The target is a WYL domain-containing protein from Paenibacillus.

Target sequence: MVANMGRYAGRTVEIVYIDRHDRITQRTVVVLGVGDGEVQAFCLRKREPRRFKLDRILAVSVPGGRRTG

Starting nanobody (VHH), numbered sequentially along the chain: QVQLQESGGGLVQAGGSLRLSCAASGRTSSIALMGWFRQAPGKEREFVAAIEGAGTDTYDADSVKGRFAISRDNAKNTVYLQMNSLKPEDTAVYYCAAMASTTSGGRGYPKEYWGQGTQVTVSS

Computed backbone of the complex, before any changes:
């Protein structure tokens, strides 16, 4: 489980996620908020809301994150 | 290139109301989502509310649900945050944000545009 998803509020991130069919997916989304064990997000490319269960998020990264070295 | 200008912040007593405005200019047709985030001293930035750039769907944080309402005036490329029943816990710098849709097939950074922020202070 990825800790402290709230720190990404307003940031575009890539989320590696295990869906209900146990398939690993990777989505680029903007994080809105975190609550009730879920991350509220929005897919800018498809212009669709996304919700991710915290316990199914495998990894989070900032695309092109050279800044953090 | 999107420029955002917030207005409407200020000092208000608990229980009061304020309306924040965010005017967008530049390449506004690329905006997929506009909204508000806030940051109180010593806290991480948190989501408040957002509205889709093409449509009427809105999204609210649980902490403001029922008290704040986001809306858009498409003729003015302006998003509003109506803030009612304000509490001291709502004290923060409120930032307007616009999230542009990247539709190119190339690899690049997503574009997030931010205003300079407007202070909202709620006194008890």
């Amino acid at each position: 489980m990825v800790a402290n998803m709230g720190r990404y509020a307003g940031r575009t991130v890539e989320i590696v996620y295990i869906d209900r069919h146990d398939r690993i997916t990777q989505r680029t989304v903007v994080v809105l908020g975190v609550g009730d064990g879920e991350v509220q997000a929005f897919c800018l490319r498809k212009r669709e809301p996304r919700r991710f269960k915290l316990d199914r998020i495998l990894a989070v990264s900032v695309p092109g994150g050279r800044r953090t070295g | 290139q999107v420029q955002l200008q917030e207005s409407g912040g200020g000092l208000v007593q608990a229980g009061g109301s304020l309306r924040l405005s965010c005017a967008a200019s530049g390449r506004t047709s690329s905006i997929a989502l506009m909204g508000w985030f806030r940051q109180a001293p010593g806290k991480e930035r948190e989501f408040v509310a957002a509205i889709e750039g093409a449509g009427t769907d809105t999204y609210d944080a649980d902490s403001v649900k029922g008290r704040f309402a986001i809306s858009r005036d498409n003729a003015k490329n302006t998003v509003y945050l109506q803030m009612n029943s304000l509490k001291p816990e709502d004290t923060a710098v409120y930032y307007c944000a616009a999230m542009a849709s990247t539709t190119s097939g190339g690899r690049g950074y997503p574009k997030e545009y931010w205003g300079q922020g407007t202070q909202v202070t709620v006194s008890s």

All structures and binding effects described here are computed predictions, and none has been measured.

The first variant carries L33W in the binder's CDR1, where the leucine rests against target F42. It ranks far worse than the starting design, which remains the baseline, the best design so far. With tryptophan, the nanobody cannot be placed reliably on the target, so there are no new contacts to read. The indole ring may simply be too large for the space beside F42.

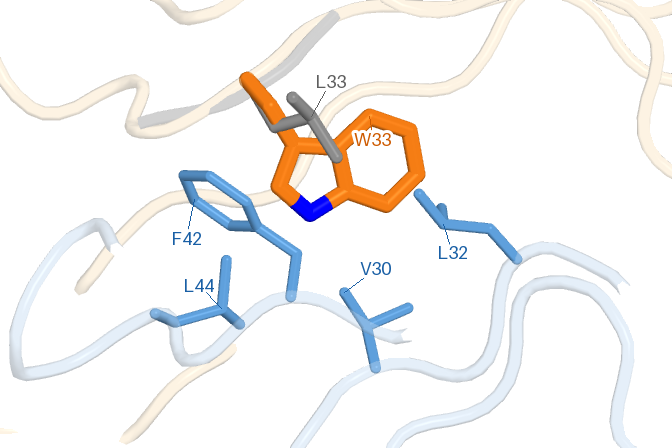
L33W laid onto the earlier pose near target V30, L32, F42 and L44, with the old side chain gray, the new one orange and target residues blue. In every panel, a dashed line is a polar contact in that particular model; the text goes by what most predictions agree on, which may be fewer bonds.

M99F changes a CDR3 methionine that lies against target G10, V30 and L44. This variant is predicted to bind better and becomes the baseline. Phenylalanine touches the same residues, while binder Y109 loses contact with target P63 and G64. The gain plausibly comes from fit, since a rigid ring can cover this nonpolar patch while giving up less freedom of motion than methionine does.

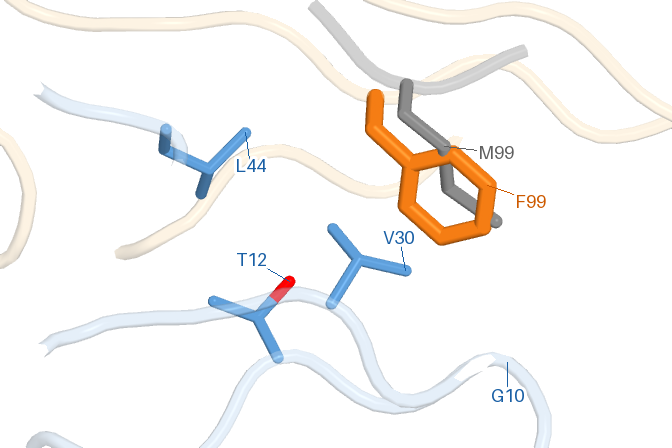
M99F beside target G10, T12, V30 and L44.

In CDR2, E52F replaces a glutamate that leans on target F42. Predicted binding is essentially unchanged, and E52 stays. The new ring touches target F42 and P49, and binder L33 reaches target V30. However, binder Y59 trades target F42 for L32, and binder S101 loses its hydrogen bond to the backbone of target L44. These gains and losses may cancel.

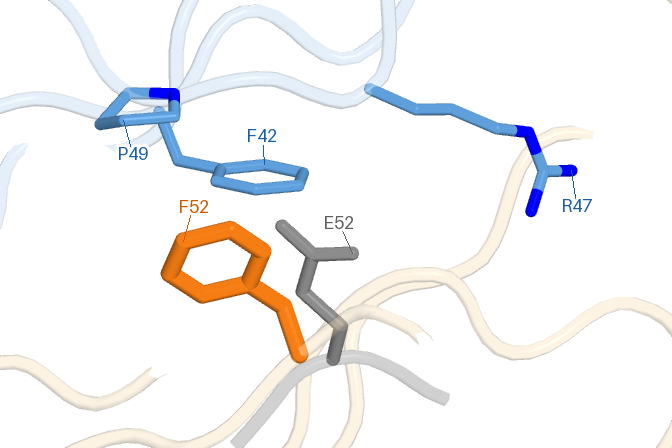
E52F with target F42, R47 and P49.

E112D shortens a CDR3 glutamate that contacts target R11 and T12, forming a salt bridge with R11 and hydrogen bonds to T12 and its backbone. Predicted binding is sharply reduced, so the mutation is dropped. Aspartate keeps the T12 interactions but loses both the packing and the salt bridge with R11. Binder E44 also leaves target R7, and the S101 hydrogen bond disappears. The charge is the same, so the likely problem in this baseline is reach.

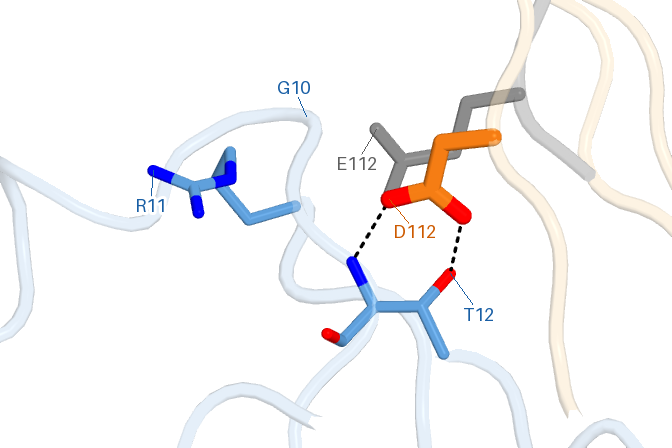
E112D next to target G10, R11 and T12.

E52I puts a branched hydrocarbon in place of the CDR2 glutamate beside target F42. The variant ranks worse and is set aside. Isoleucine still touches F42, and binder S101 loses its hydrogen bond to target L44. Because E52F loses that bond without a net penalty, the contacts do not fully explain this result.

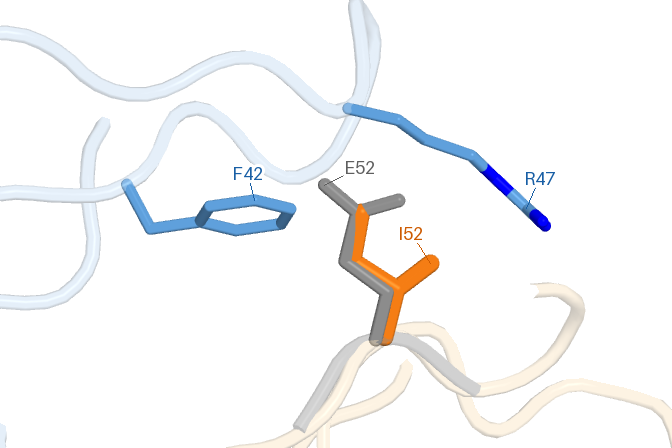
E52I alongside target F42 and R47.

The next variant combines L33V in CDR1 with Y59F in CDR2. Both original residues touch target F42, and the tyrosine also meets P49. Together the mutations are expected to hurt considerably, and neither is kept. V33 and F59 preserve those contacts, F59 adds target L32, and binder F47 gains target G33, so the contacts offer no clear cause. A looser fit of valine or the missing tyrosine hydroxyl could be responsible, but this pairing cannot separate them.

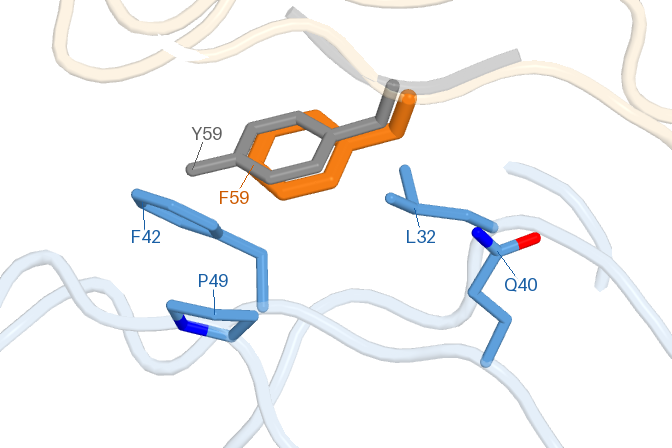
Y59F among target L32, Q40, F42 and P49.

Y59E and G106N are tested together, replacing the tyrosine over target F42 and P49 and a CDR3 glycine with no stable target contact. The pair ranks level with the baseline and is not adopted. E59 gives up F42, keeps P49, and gains contact with target L32 and a hydrogen bond to Q40. Binder F47 also reaches Q40, the S101 bond is lost, and N106 finds no steady partner. A new polar interaction may be compensating for the lost aromatic packing.

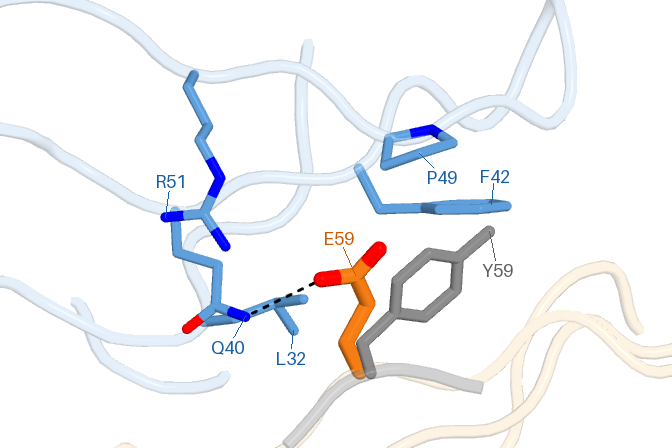
Y59E with target L32, Q40, F42, P49 and R51.

G105Q adds a side chain at another CDR3 glycine that has no lasting contact with the target. The ranking hardly moves, and the glycine is retained. Glutamine makes no steady contact either, which suggests that it remains out in the solvent.

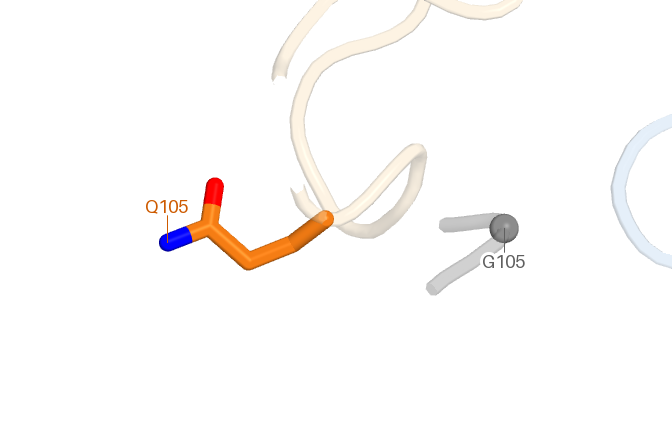
G105Q with the old binder laid onto the new pose and no target residue close enough to draw.

L33I exchanges the CDR1 leucine on target F42 for its isomer. Predicted binding is about the same, so L33 stays. Isoleucine maintains the F42 contact, and binder F47 picks up target G33. The site appears to accept different branching when size and hydrophobicity are conserved.

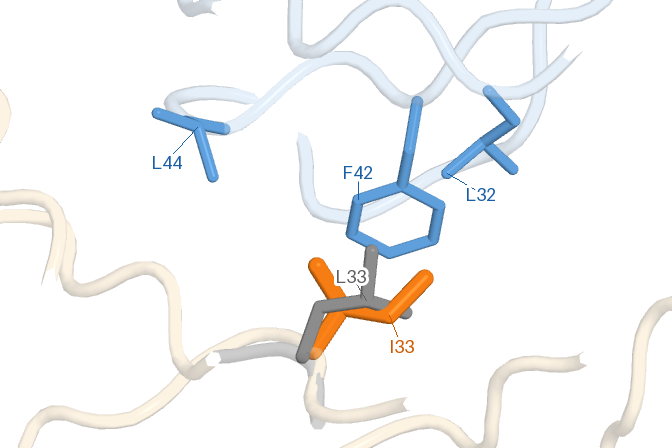
L33I near target L32, F42 and L44.

A32R and Y59M alter CDR1 and CDR2 at once. The alanine only grazes target F42 and L44, while the tyrosine sits against F42 and P49. Predicted binding is improved, and both mutations enter the baseline. R32 lies along target L44 and R47, despite sharing a positive charge with R47, and M59 spans target L32, F42 and P49. Binder L33 gains target V30 and binder F47 gains G33, while the S101 hydrogen bond is lost. Broader packing probably outweighs the charge repulsion, although neither mutation can be credited alone.

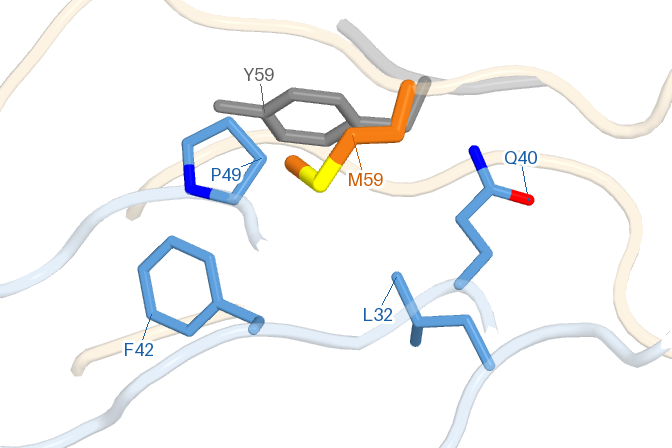
Y59M beside target L32, Q40, F42 and P49.

E112D is now tried on this baseline, where the glutamate touches target R11 and T12 and hydrogen bonds to T12 and its backbone. The variant ranks about the same, and E112 is kept. Aspartate holds the hydrogen bonds but loses the packing, and binder F47 slips off target G33. This baseline has no modelled salt bridge between E112 and R11, which may be why shortening the side chain costs so much less than before. The same mutation can fare differently in different backgrounds.

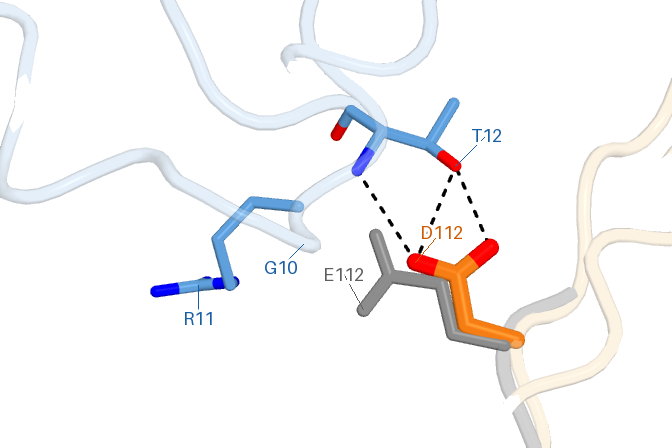
E112D in the R32 and M59 background, with target G10, R11 and T12.

D57E lengthens a CDR2 aspartate that makes no consistent target contact. It is expected neither to help nor to hurt, and is not carried forward. Glutamate reaches target P49, and binder R32 gains a hydrogen bond to the backbone of target L44. These additions may be too exposed to water to contribute much.

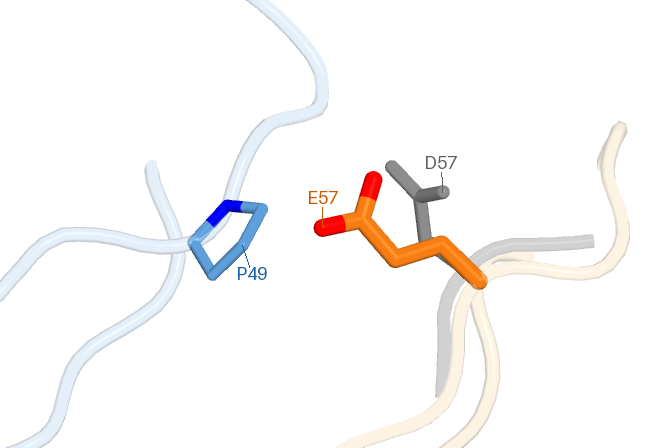
D57E next to target P49.

L33Y is paired with F99M, which restores the original CDR3 methionine. In the baseline, L33 contacts target V30 and F42, and F99 contacts G10 and V30. The variant ranks far worse and is discarded. No dependable binding pose emerges. As with L33W, a large aromatic residue at position 33 may crowd the interface, though undoing the earlier gain at position 99 could contribute too.

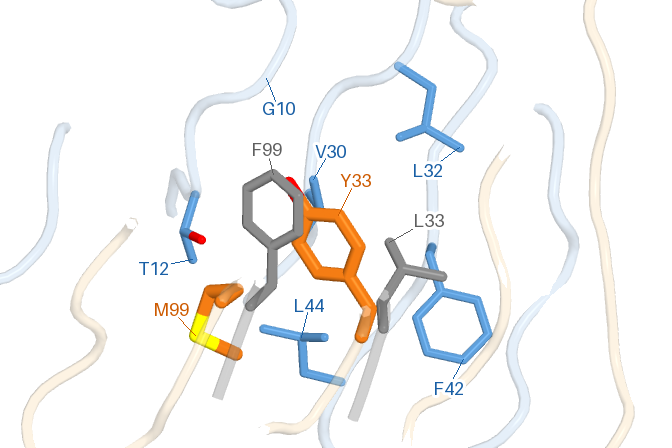
L33Y and F99M with target G10, T12, V30, L32, F42 and L44.

P110S and E112Q both change CDR3 residues that rest on target T12. The glutamate also touches R11 and supplies the hydrogen bonds to T12. This pair is predicted to bind worse, leaving the baseline as it is. S110 only brushes target T12 and L44, and Q112 only skims G10, R11 and T12, without the hydrogen bonds. A looser hold around T12 is the likely cause, and either mutation could be behind it.

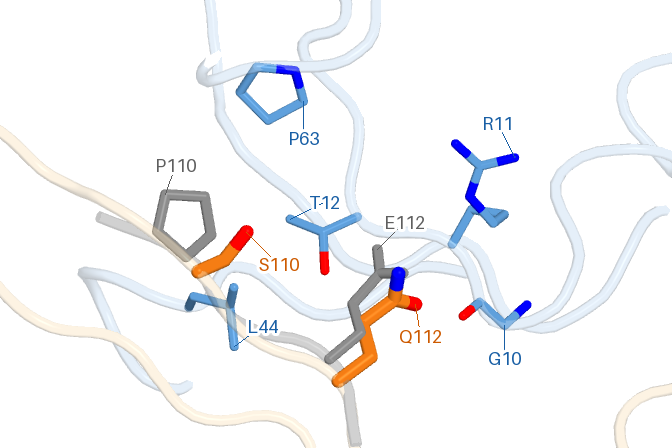
P110S and E112Q near target G10, R11, T12, L44 and P63.

F99V trades the CDR3 ring over target G10 and V30 for a small branched side chain. Predicted binding is roughly unchanged, and F99 remains. Valine keeps only V30, while binder R32 loses target L44 and R47, and binder E112 loses its packing against T12. In exchange, the backbone of binder D60 hydrogen bonds to target Q40, binder D62 forms a salt bridge with target R51, and binder P110 meets target L44. The nanobody seems to resettle in a way that offsets the smaller side chain.

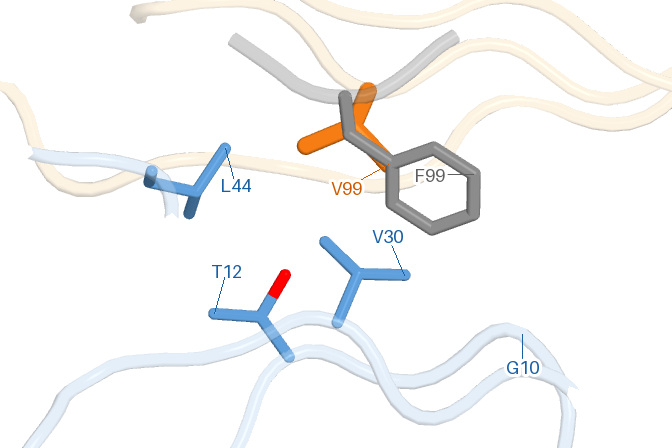
F99V among target G10, T12, V30 and L44.

R32Y and F99E replace the CDR1 arginine against target L44 and R47 and the CDR3 phenylalanine against G10 and V30. Predicted binding is greatly reduced, and both are rejected. Y32 retains only L44, E99 retains only V30, and binder E112 no longer packs against target T12. F99V sheds similar contacts at no net cost, but it stays nonpolar and gains others. Burying a carboxylate against V30 is therefore a plausible penalty, although the effect of R32Y is not isolated.

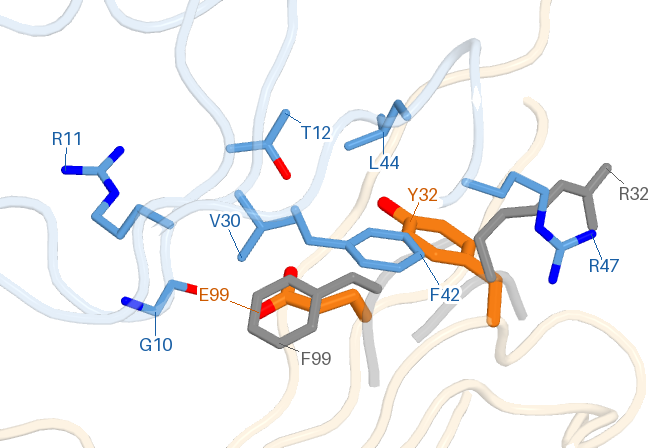
R32Y and F99E with target G10, V30, F42, L44 and R47 among the residues drawn.

L33P substitutes proline for the CDR1 leucine that bridges target V30 and F42. It ranks far worse, and the leucine stays. The prediction yields no trustworthy arrangement of the complex. Proline has less reach, restricts the backbone and lacks an amide hydrogen, so it may both remove packing and distort the loop.

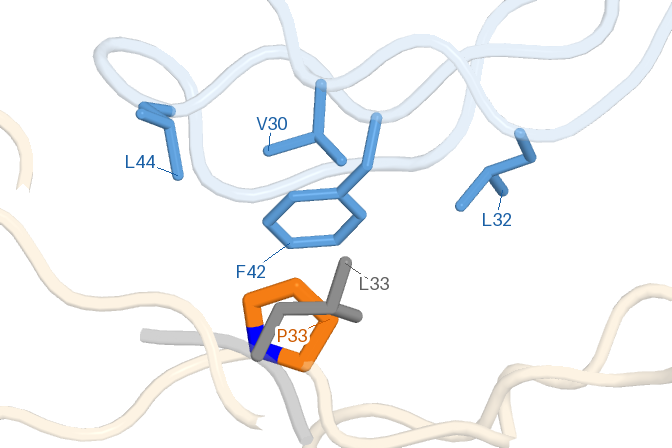
L33P near target V30, L32, F42 and L44.

G108L places a leucine at a CDR3 glycine with no steady target contact. The variant is predicted to bind better and becomes the baseline. L108 settles against target L44 and R45, while binder F47 loses target G33. The leucine probably extends the hydrophobic interface by covering L44 and the aliphatic part of the arginine side chain.

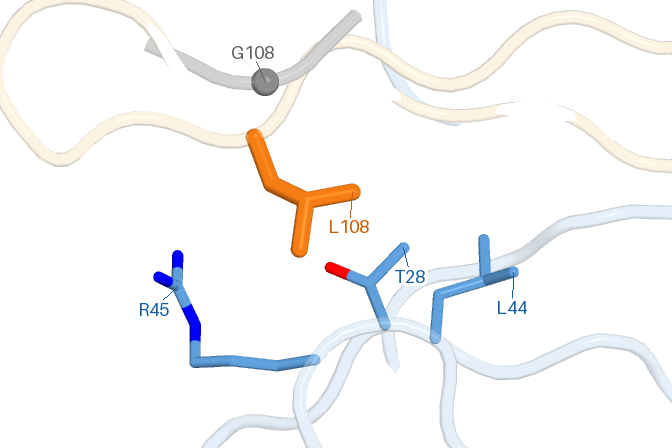
G108L beside target T28, L44 and R45.

The best design overall carries A32R, Y59M, M99F and G108L. It ranks far better than the starting nanobody, and its interface is predicted with confidence.

Final sequence: QVQLQESGGGLVQAGGSLRLSCAASGRTSSIRLMGWFRQAPGKEREFVAAIEGAGTDTMDADSVKGRFAISRDNAKNTVYLQMNSLKPEDTAVYYCAAFASTTSGGRLYPKEYWGQGTQVTVSS

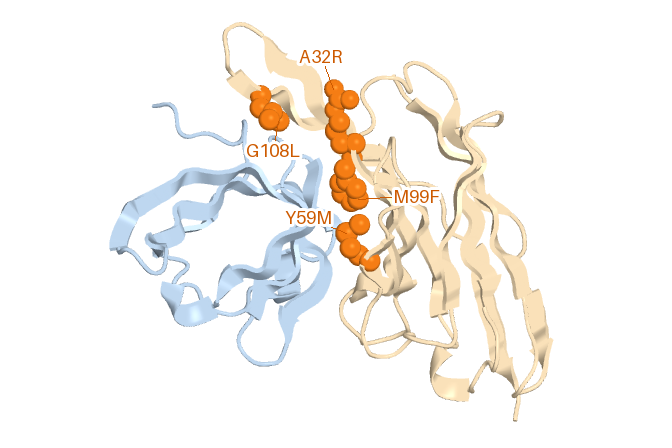
The whole final complex, with the target pale blue, the binder pale orange and the side chains that differ from the start as orange spheres.

The predictions favor a binder that covers the target's nonpolar surface around V30, L32, F42, L44 and P49 with well-fitting hydrophobic side chains. Binder position 33, over target V30 and F42, appears especially demanding and prefers leucine or isoleucine. Position 99, over target G10 and V30, suits phenylalanine, with valine comparable when the interface adjusts. Leucine at 108 extends the coverage to target L44 and R45. Arginine at 32 and methionine at 59 are favored as a pair, the first along target L44 and R47 and the second across L32, F42 and P49.

At target R11 and T12, the predictions favor keeping binder P110 together with an acidic residue at 112. Glutamate is the safer choice because it can reach R11 while hydrogen bonding to T12. The binder's framework completes the modelled interface, with F37, R45 and W114 around target A9 and G10, and F47 on target L32 and Q40, although no variant tests these positions.

The predictions disfavor large aromatic residues or proline at binder position 33 and isoleucine at 52, as well as the combinations L33V with Y59F, P110S with E112Q, and R32Y with F99E. Polar side chains at 105 and 106, which find no steady partner on the target, bring no predicted benefit in the variants tried.